Tuning a minibinder against pancreas/duodenum homeobox protein 1

The target, annotated as pancreas/duodenum homeobox protein 1 from Thermodesulfobacteriota and possibly just one domain of it: MTTTSFSLPSPETLAATFSPEALSGLFPAARADSFFEAMFGDASEGAYDISLVFAGAGSGELRFEFRLHQRPGHCLRCSLTYGLPQVFARHPVLDVKGLAAELAAMACGDSTSVSFELDATQTLAPDLHVIPLTVRCAGA

The starting 79-residue minibinder: GEEEELREELRELIEEAIELLREYDVDDFEDPEIYNALYALELFVIEYRNNHEMDYRKMIRMIKKTIRKLRRLLREEEQ

Predicted starting complex, target first:
Amino acid sequence: MTTTSFSLPSPETLAATFSPEALSGLFPAARADSFFEAMFGDASEGAYDISLVFAGAGSGELRFEFRLHQRPGHCLRCSLTYGLPQVFARHPVLDVKGLAAELAAMACGDSTSVSFELDATQTLAPDLHVIPLTVRCAGA
Amino acid sequence: GEEEELREELRELIEEAIELLREYDVDDFEDPEIYNALYALELFVIEYRNNHEMDYRKMIRMIKKTIRKLRRLLREEEQ
Repeated sequence: MTTTSFSLPSPETLAATFSPEALSGLFPAARADSFFEAMFGDASEGAYDISLVFAGAGSGELRFEFRLHQRPGHCLRCSLTYGLPQVFARHPVLDVKGLAAELAAMACGDSTSVSFELDATQTLAPDLHVIPLTVRCAGA
Repeated sequence: GEEEELREELRELIEEAIELLREYDVDDFEDPEIYNALYALELFVIEYRNNHEMDYRKMIRMIKKTIRKLRRLLREEEQ
């Protein structure tokens, strides 16, 4: 009986913890332009803003979304969003691994093992694509 | 027509990007300009395979720019 100490906080506590303000501090809006500059040499090549939102929890998982919002005068559906999950997972400017560790620490404590997974880009609207992020606090 | 010509040009550029990605591994490079170019090629190939509504002109412009940059950087590294 050594594995019961790592329960996720309540849904209400998680929603308060992962407020829009807290998440924008962990993944600032300016990071998108840094990413576009690194990848393409020109931040203006970016057709969308990137924000992180909390989407819920369950079964030992924390669920977030990277929301890709079309910038005025740009074409999101013409953009390179479907390849992003593979690049997001590895790119040092976005540092999704570091982000996942911080998110897990906030919900599950500093000593917890962390894994994360990005899922395929979803088109929710003509001006909104979503990349789901799952963060797992692996219980000991 | 013009769209058919753009589609063929894009296909040729994507084939060149795939060859470069087979020859060079992003993890073998510490120079951020090189590994970012390789990441960009990876992104272009995945997008080509999965996005049927892409902007061919924009894609062609971006791929050409990236391939020219990568080939220049790789030549300089070999010297």

The site has a hydrophobic middle formed by the target's Met39, Phe40, Leu80, Leu84 and Val87, with Arg77 on one side and Arg90, His91 and Pro92 on the other. The binder lays its second helix across it, helped by the following loop and third helix. All structures and binding outcomes here are computed, and none is measured. Each mutant is made from the template, meaning the best design so far.

With N36V+L43V, the complex is predicted to form far less readily. The model cannot place this mutant reliably, so only the old contacts offer clues. Binder Asn36 hydrogen-bonds to the target's His91 and Ala38 backbone, which a valine side chain cannot do. Binder Leu43 reaches into the hydrophobic middle, where valine may fall short.

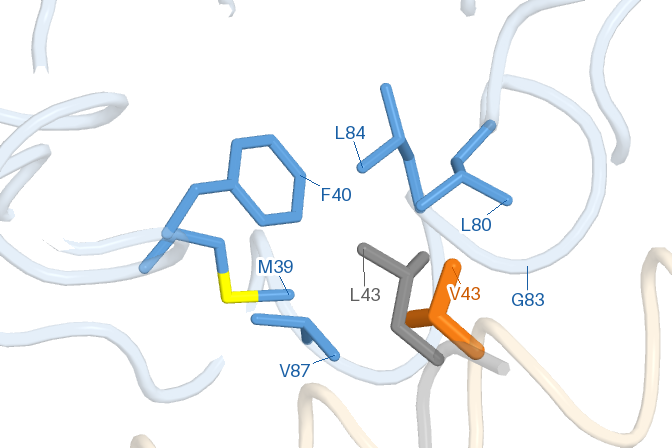
L43V beside target Met39, Phe40, Leu80 and Leu84, with the old side chain gray, the new one orange and target residues blue. These views use one predicted model apiece and draw its polar contacts as dashes; only those that persist from model to model count as bonds in the text.

The Y39F+E47S mutant's predicted binding outperforms the template's. Without its hydroxyl, binder residue 39 still lies against target Met39, Arg90 and His91 and adds Val87, a suitable neighbor for a nonpolar ring. Binder Ser47 trades glutamate's hydrogen bonds to the target backbone at Thr81, Tyr82 and Gly83 for one at Leu80, perhaps sparing the cost of burying a charge. Either replacement could be responsible, and both enter the template.

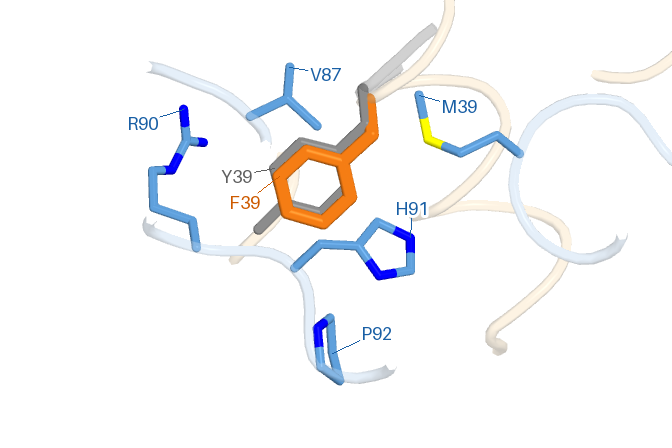
Y39F among target Met39, Val87, Arg90 and His91.

The interface after S47E+E53D is plausibly less stable in the model. Binder Glu47 recovers its old backbone hydrogen bonds, and Asp53 keeps the salt bridge to target Arg77, so the contacts do not explain the drop. Recovering hydrogen bonds does not guarantee a gain, likely because polar groups must shed water to make them.

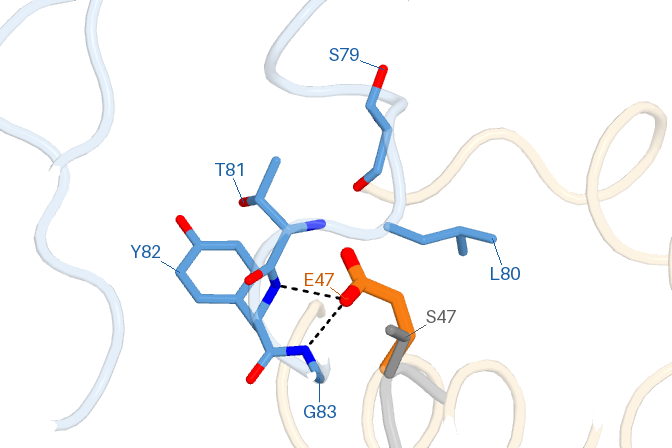
S47E beside target Leu80, Thr81, Tyr82 and Gly83.

Predicted affinity following N36S+F44L turns out much lower. Binder Ser36 preserves asparagine's contact with target Ala38 and hydrogen bond to His91. Binder Leu44, however, touches only Leu80, where phenylalanine also reached target Phe40, and the binder's Ala40 and Leu43 lose that ring too. Uncovering it is a likely cause, though serine may contribute.

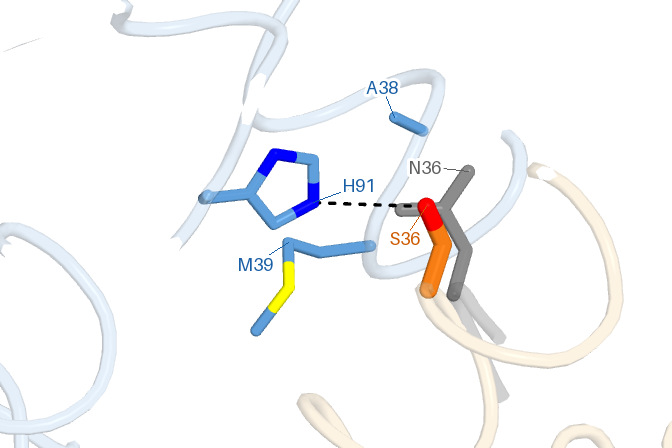
N36S near target Ala38, Met39 and His91.

One would expect V26Y+L43Y to bind far more weakly than the template. Binder Tyr26 hydrogen-bonds to target Arg90, which valine only grazed. Binder Tyr43 bonds to the target's Ser79 backbone and gains Val87 but leaves Gly83, while binder Asn36 loses its bond to His91. A longer, polar-tipped side chain in the hydrophobic middle may shift the helix.

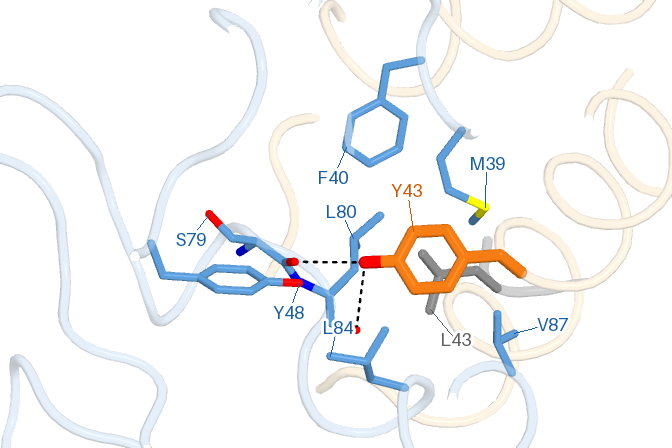
L43Y among target Met39, Phe40, Ser79, Leu80 and Val87.

As a variant of the template, N36F+E53D is a weaker predicted binder. Binder Phe36 spreads over target Ala38, His91, Pro92 and Val93 but gives up the His91 hydrogen bond, and binder Ser47 loses its bond to Leu80. Binder Asp53 still pairs with target Arg77, with less close packing. The extra nonpolar surface apparently does not cover these losses.

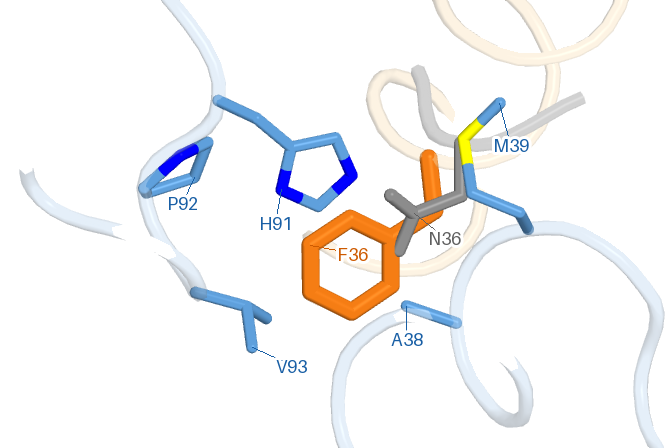
N36F beside target Ala38, His91, Pro92 and Val93.

With F39H+F44L, the modelled complex forms far less readily, and no dependable binding arrangement emerges. Binder residue 39 brings a more polar ring to a spot bordered by target Met39 and Val87, while residue 44 loses the ring that met target Phe40. F44L has now appeared in two large drops, which casts suspicion on it without clearing histidine.

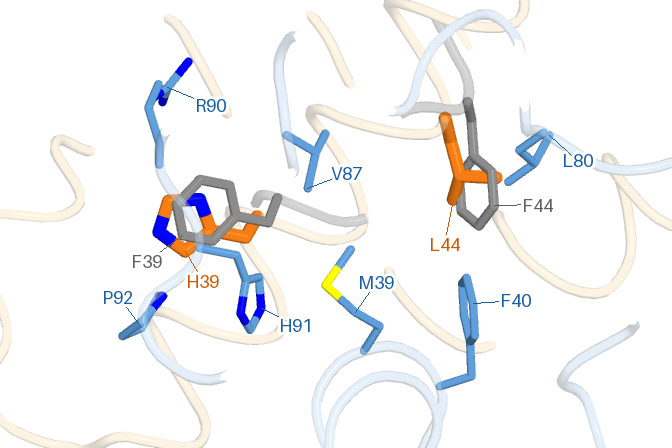
F39H+F44L with target Met39, Phe40, Leu80, Val87 and His91.

The N36Q+S47N mutant's predicted binding falls far short of the template's, and its position on the target is uncertain. Both binder side chains stay polar but grow. Their predecessors hydrogen-bond to target His91 and the Leu80 backbone, respectively, so the added length may spoil the geometry.

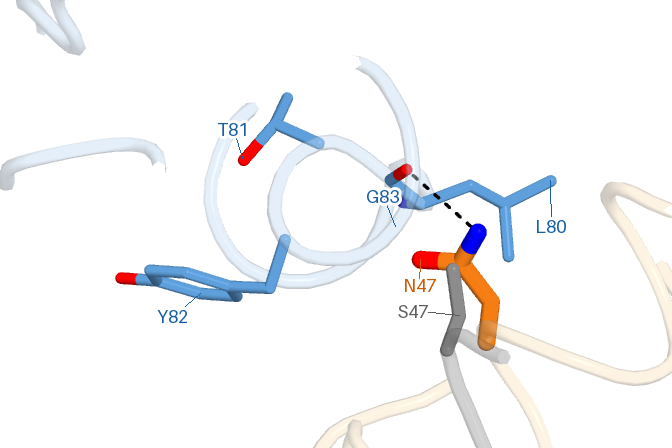
S47N near target Leu80, Thr81, Tyr82 and Gly83.

After S47L+K58R, the modelled interface is plausibly less stable. Binder Leu47 still touches target Leu80 but cannot make serine's hydrogen bond, and nearby binder Leu43 loses target Gly83. Binder Arg58 forms a salt bridge and a backbone hydrogen bond with target Glu45, which lysine scarcely reached. That looks favorable, making leucine the likelier culprit.

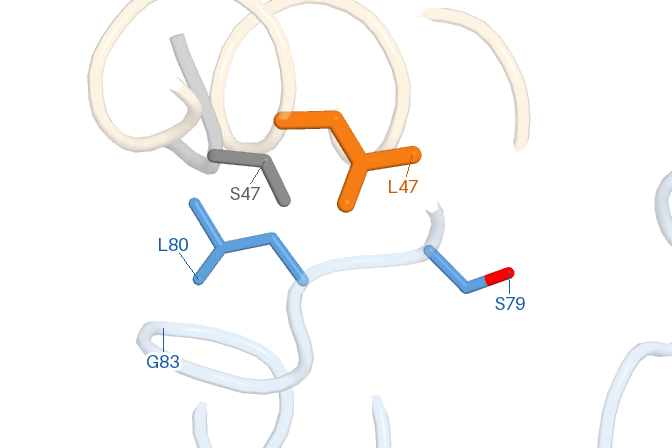
S47L beside target Ser79, Leu80 and Gly83.

Computed affinity following Y35R+E53D comes out lower. Binder Tyr35 rests against target Pro92, a common aromatic-proline pairing, whereas arginine finds no lasting partner. Binder Asp53 keeps the Arg77 salt bridge. Losing the ring could explain the result, but every mutant carrying E53D has declined, so the shorter acid may matter too.

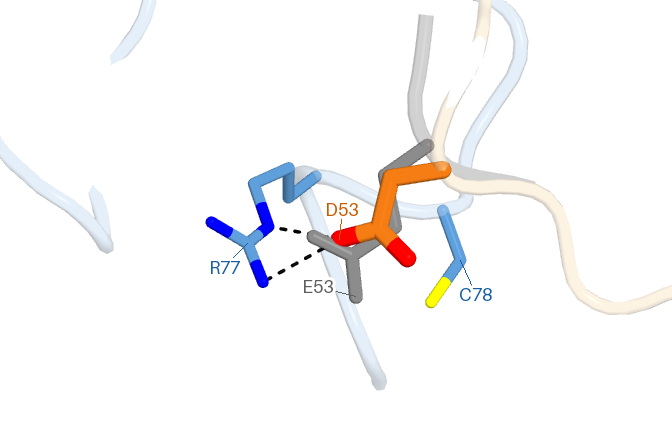
E53D near target Arg77 and Cys78.

One would expect much weaker binding from L43W+E53M than from the template. Binder Trp43 adds target Phe35 and Val87 and a hydrogen bond to the Leu80 backbone, but leaves Gly83, as tyrosine did. Binder Met53 stays against target Arg77 with no charge for a salt bridge. Crowding in the middle and the lost charge pair are both reasonable explanations.

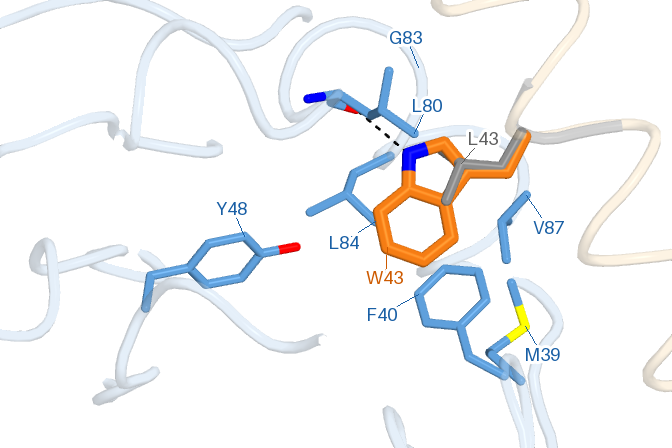
L43W among target Met39, Phe40, Leu80, Leu84 and Val87.

N36L+A40L is predicted to be a far weaker binder than the template, with no trustworthy docked structure. Leucine at binder position 36 cannot hydrogen-bond to target His91. Binder Ala40 already touches target Phe40, so a leucine there may prop the surfaces apart.

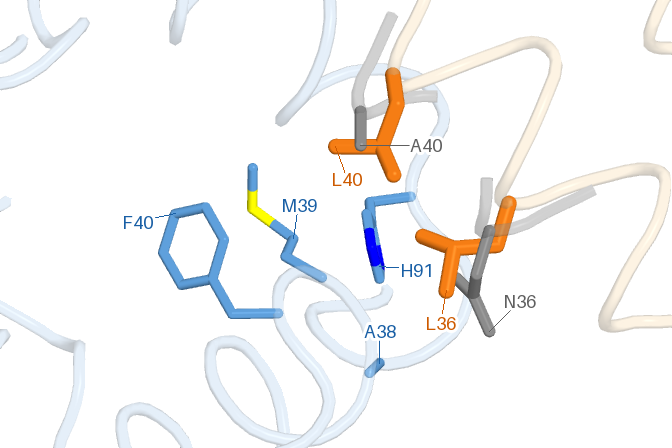
N36L+A40L with target Ala38, Met39, Phe40 and His91.

With N50K+K58R, the complex is predicted to form more readily. Binder Lys50 lies along target Tyr82, which asparagine hardly met, and its long aliphatic stem suits an aromatic face. Binder Arg58 again engages both the charge and the backbone of target Glu45, this time with Ser47 intact. The credit cannot be divided, and both replacements join the template.

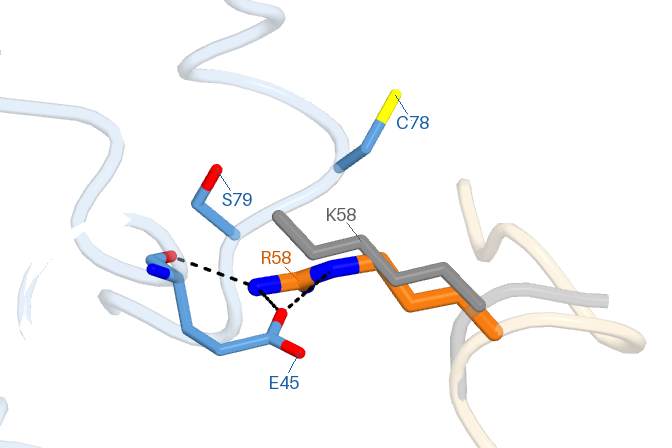
K58R near target Glu45, Cys78 and Ser79.

The L43F+R58M mutant's predicted binding roughly parallels the template's. Binder Phe43 keeps all of leucine's partners, including target Gly83, so a ring without a polar group seems to fit. Binder Met58 gives up Glu45 and only brushes target Cys78 and Leu80. Both replacements may be neutral, or a gain may offset a loss. The template stays as it is.

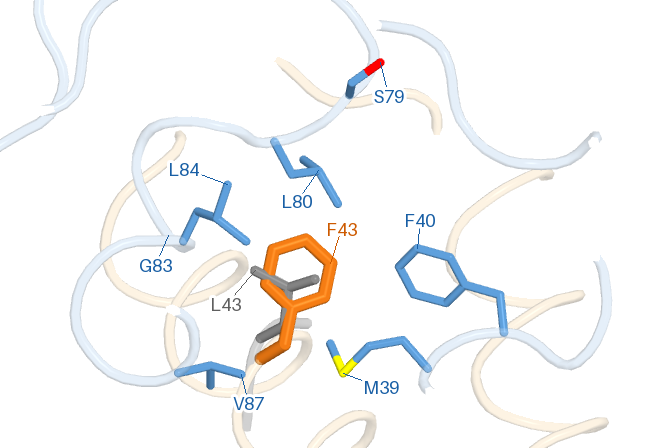
L43F among target Met39, Phe40, Leu80, Gly83 and Leu84.

The predicted interface after N36D+M59V is plausibly more stable. Binder Asp36 keeps the Ala38 contact and His91 hydrogen bond, preserving asparagine's shape while adding a charge that may suit the target's His91 and Arg90 end. Binder Val59 lets go of target Leu80, while binder His52 moves onto Leu80 and bonds to the Thr81 backbone. Which change helps is unresolved, and both are kept.

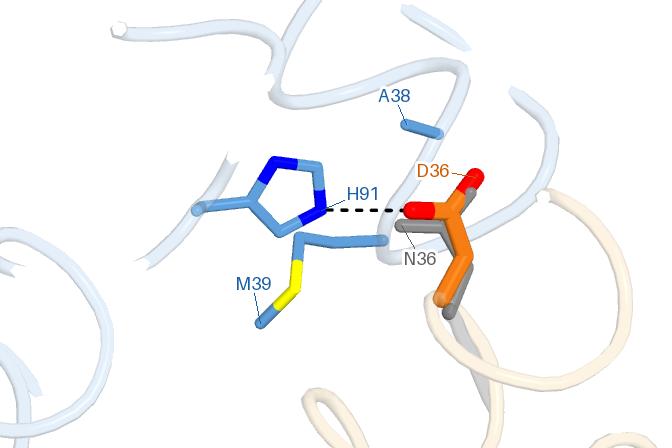
N36D beside target Ala38, Met39 and His91.

Predicted affinity following M62L turns out higher, and this single replacement earns the credit. Binder Leu62 keeps methionine's contact with target Phe40 and adds Glu45. Binder Lys65 gains a hydrogen bond to the Phe40 backbone, although His52 loses its new contacts. The branched, less flexible leucine may seat the third helix better, and it is carried forward.

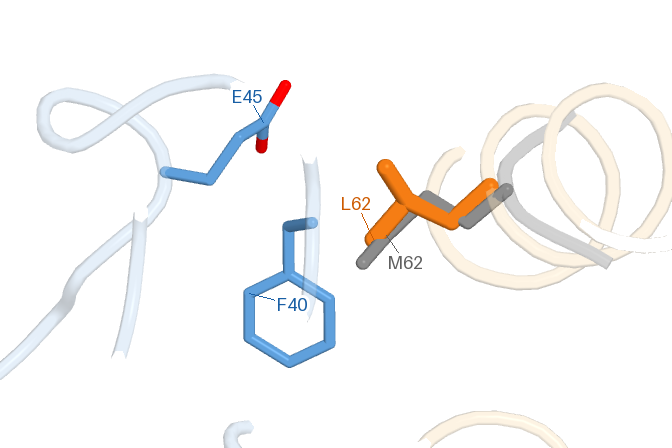
M62L beside target Phe40 and Glu45.

The best design overall is N36D+Y39F+E47S+N50K+K58R+M59V+M62L, with a confidently modelled interface and far better predicted binding than the start: GEEEELREELRELIEEAIELLREYDVDDFEDPEIYDALFALELFVISYRKNHEMDYRRVIRLIKKTIRKLRRLLREEEQ

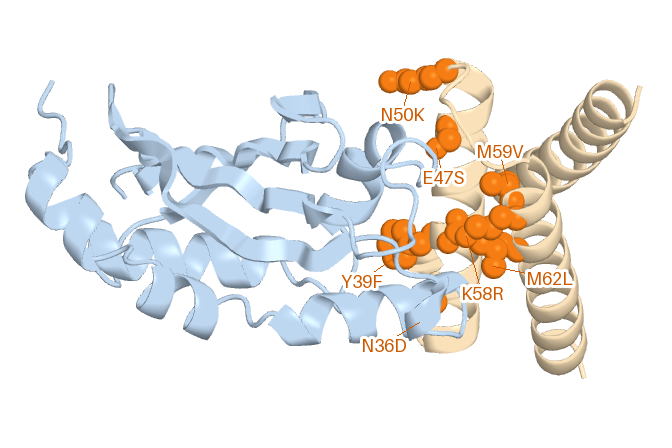
The whole final complex, with the target pale blue, the binder pale orange and side chains that differ from the start as orange spheres.

For this target, the predictions favor a hydrophobic center of the right size. On the binder, that means leucine at 43 (phenylalanine seems tolerated) against target Met39, Leu80 and Leu84, Phe44 and Leu62 against target Phe40, and a small residue at 40. Binder Phe39 and Tyr35 supply rings for the Val87 to Pro92 stretch, and Ile46 covers target Gly83 and Gln86.

Around that center, they favor aspartate at binder position 36 for target His91, a small serine at 47 beside Leu80, and complementary charges: binder Glu42 with target Arg90, Glu53 with Arg77, and Arg58 and Arg61 with Glu45. Lys50 and Val59 arrive in improved mutants but hold no steady target contact in the final model, so their roles are less clear.

The predictions disfavor valine, tyrosine or tryptophan at binder position 43, nonpolar or longer side chains at 36, larger ones at 40 or 47, replacing the rings at 35 or 44, histidine at 39, and shortening or neutralizing Glu53. These warnings all come from paired replacements, so each is tentative. Several mutants gain contacts and still decline, which suggests that fit matters more here than added contact.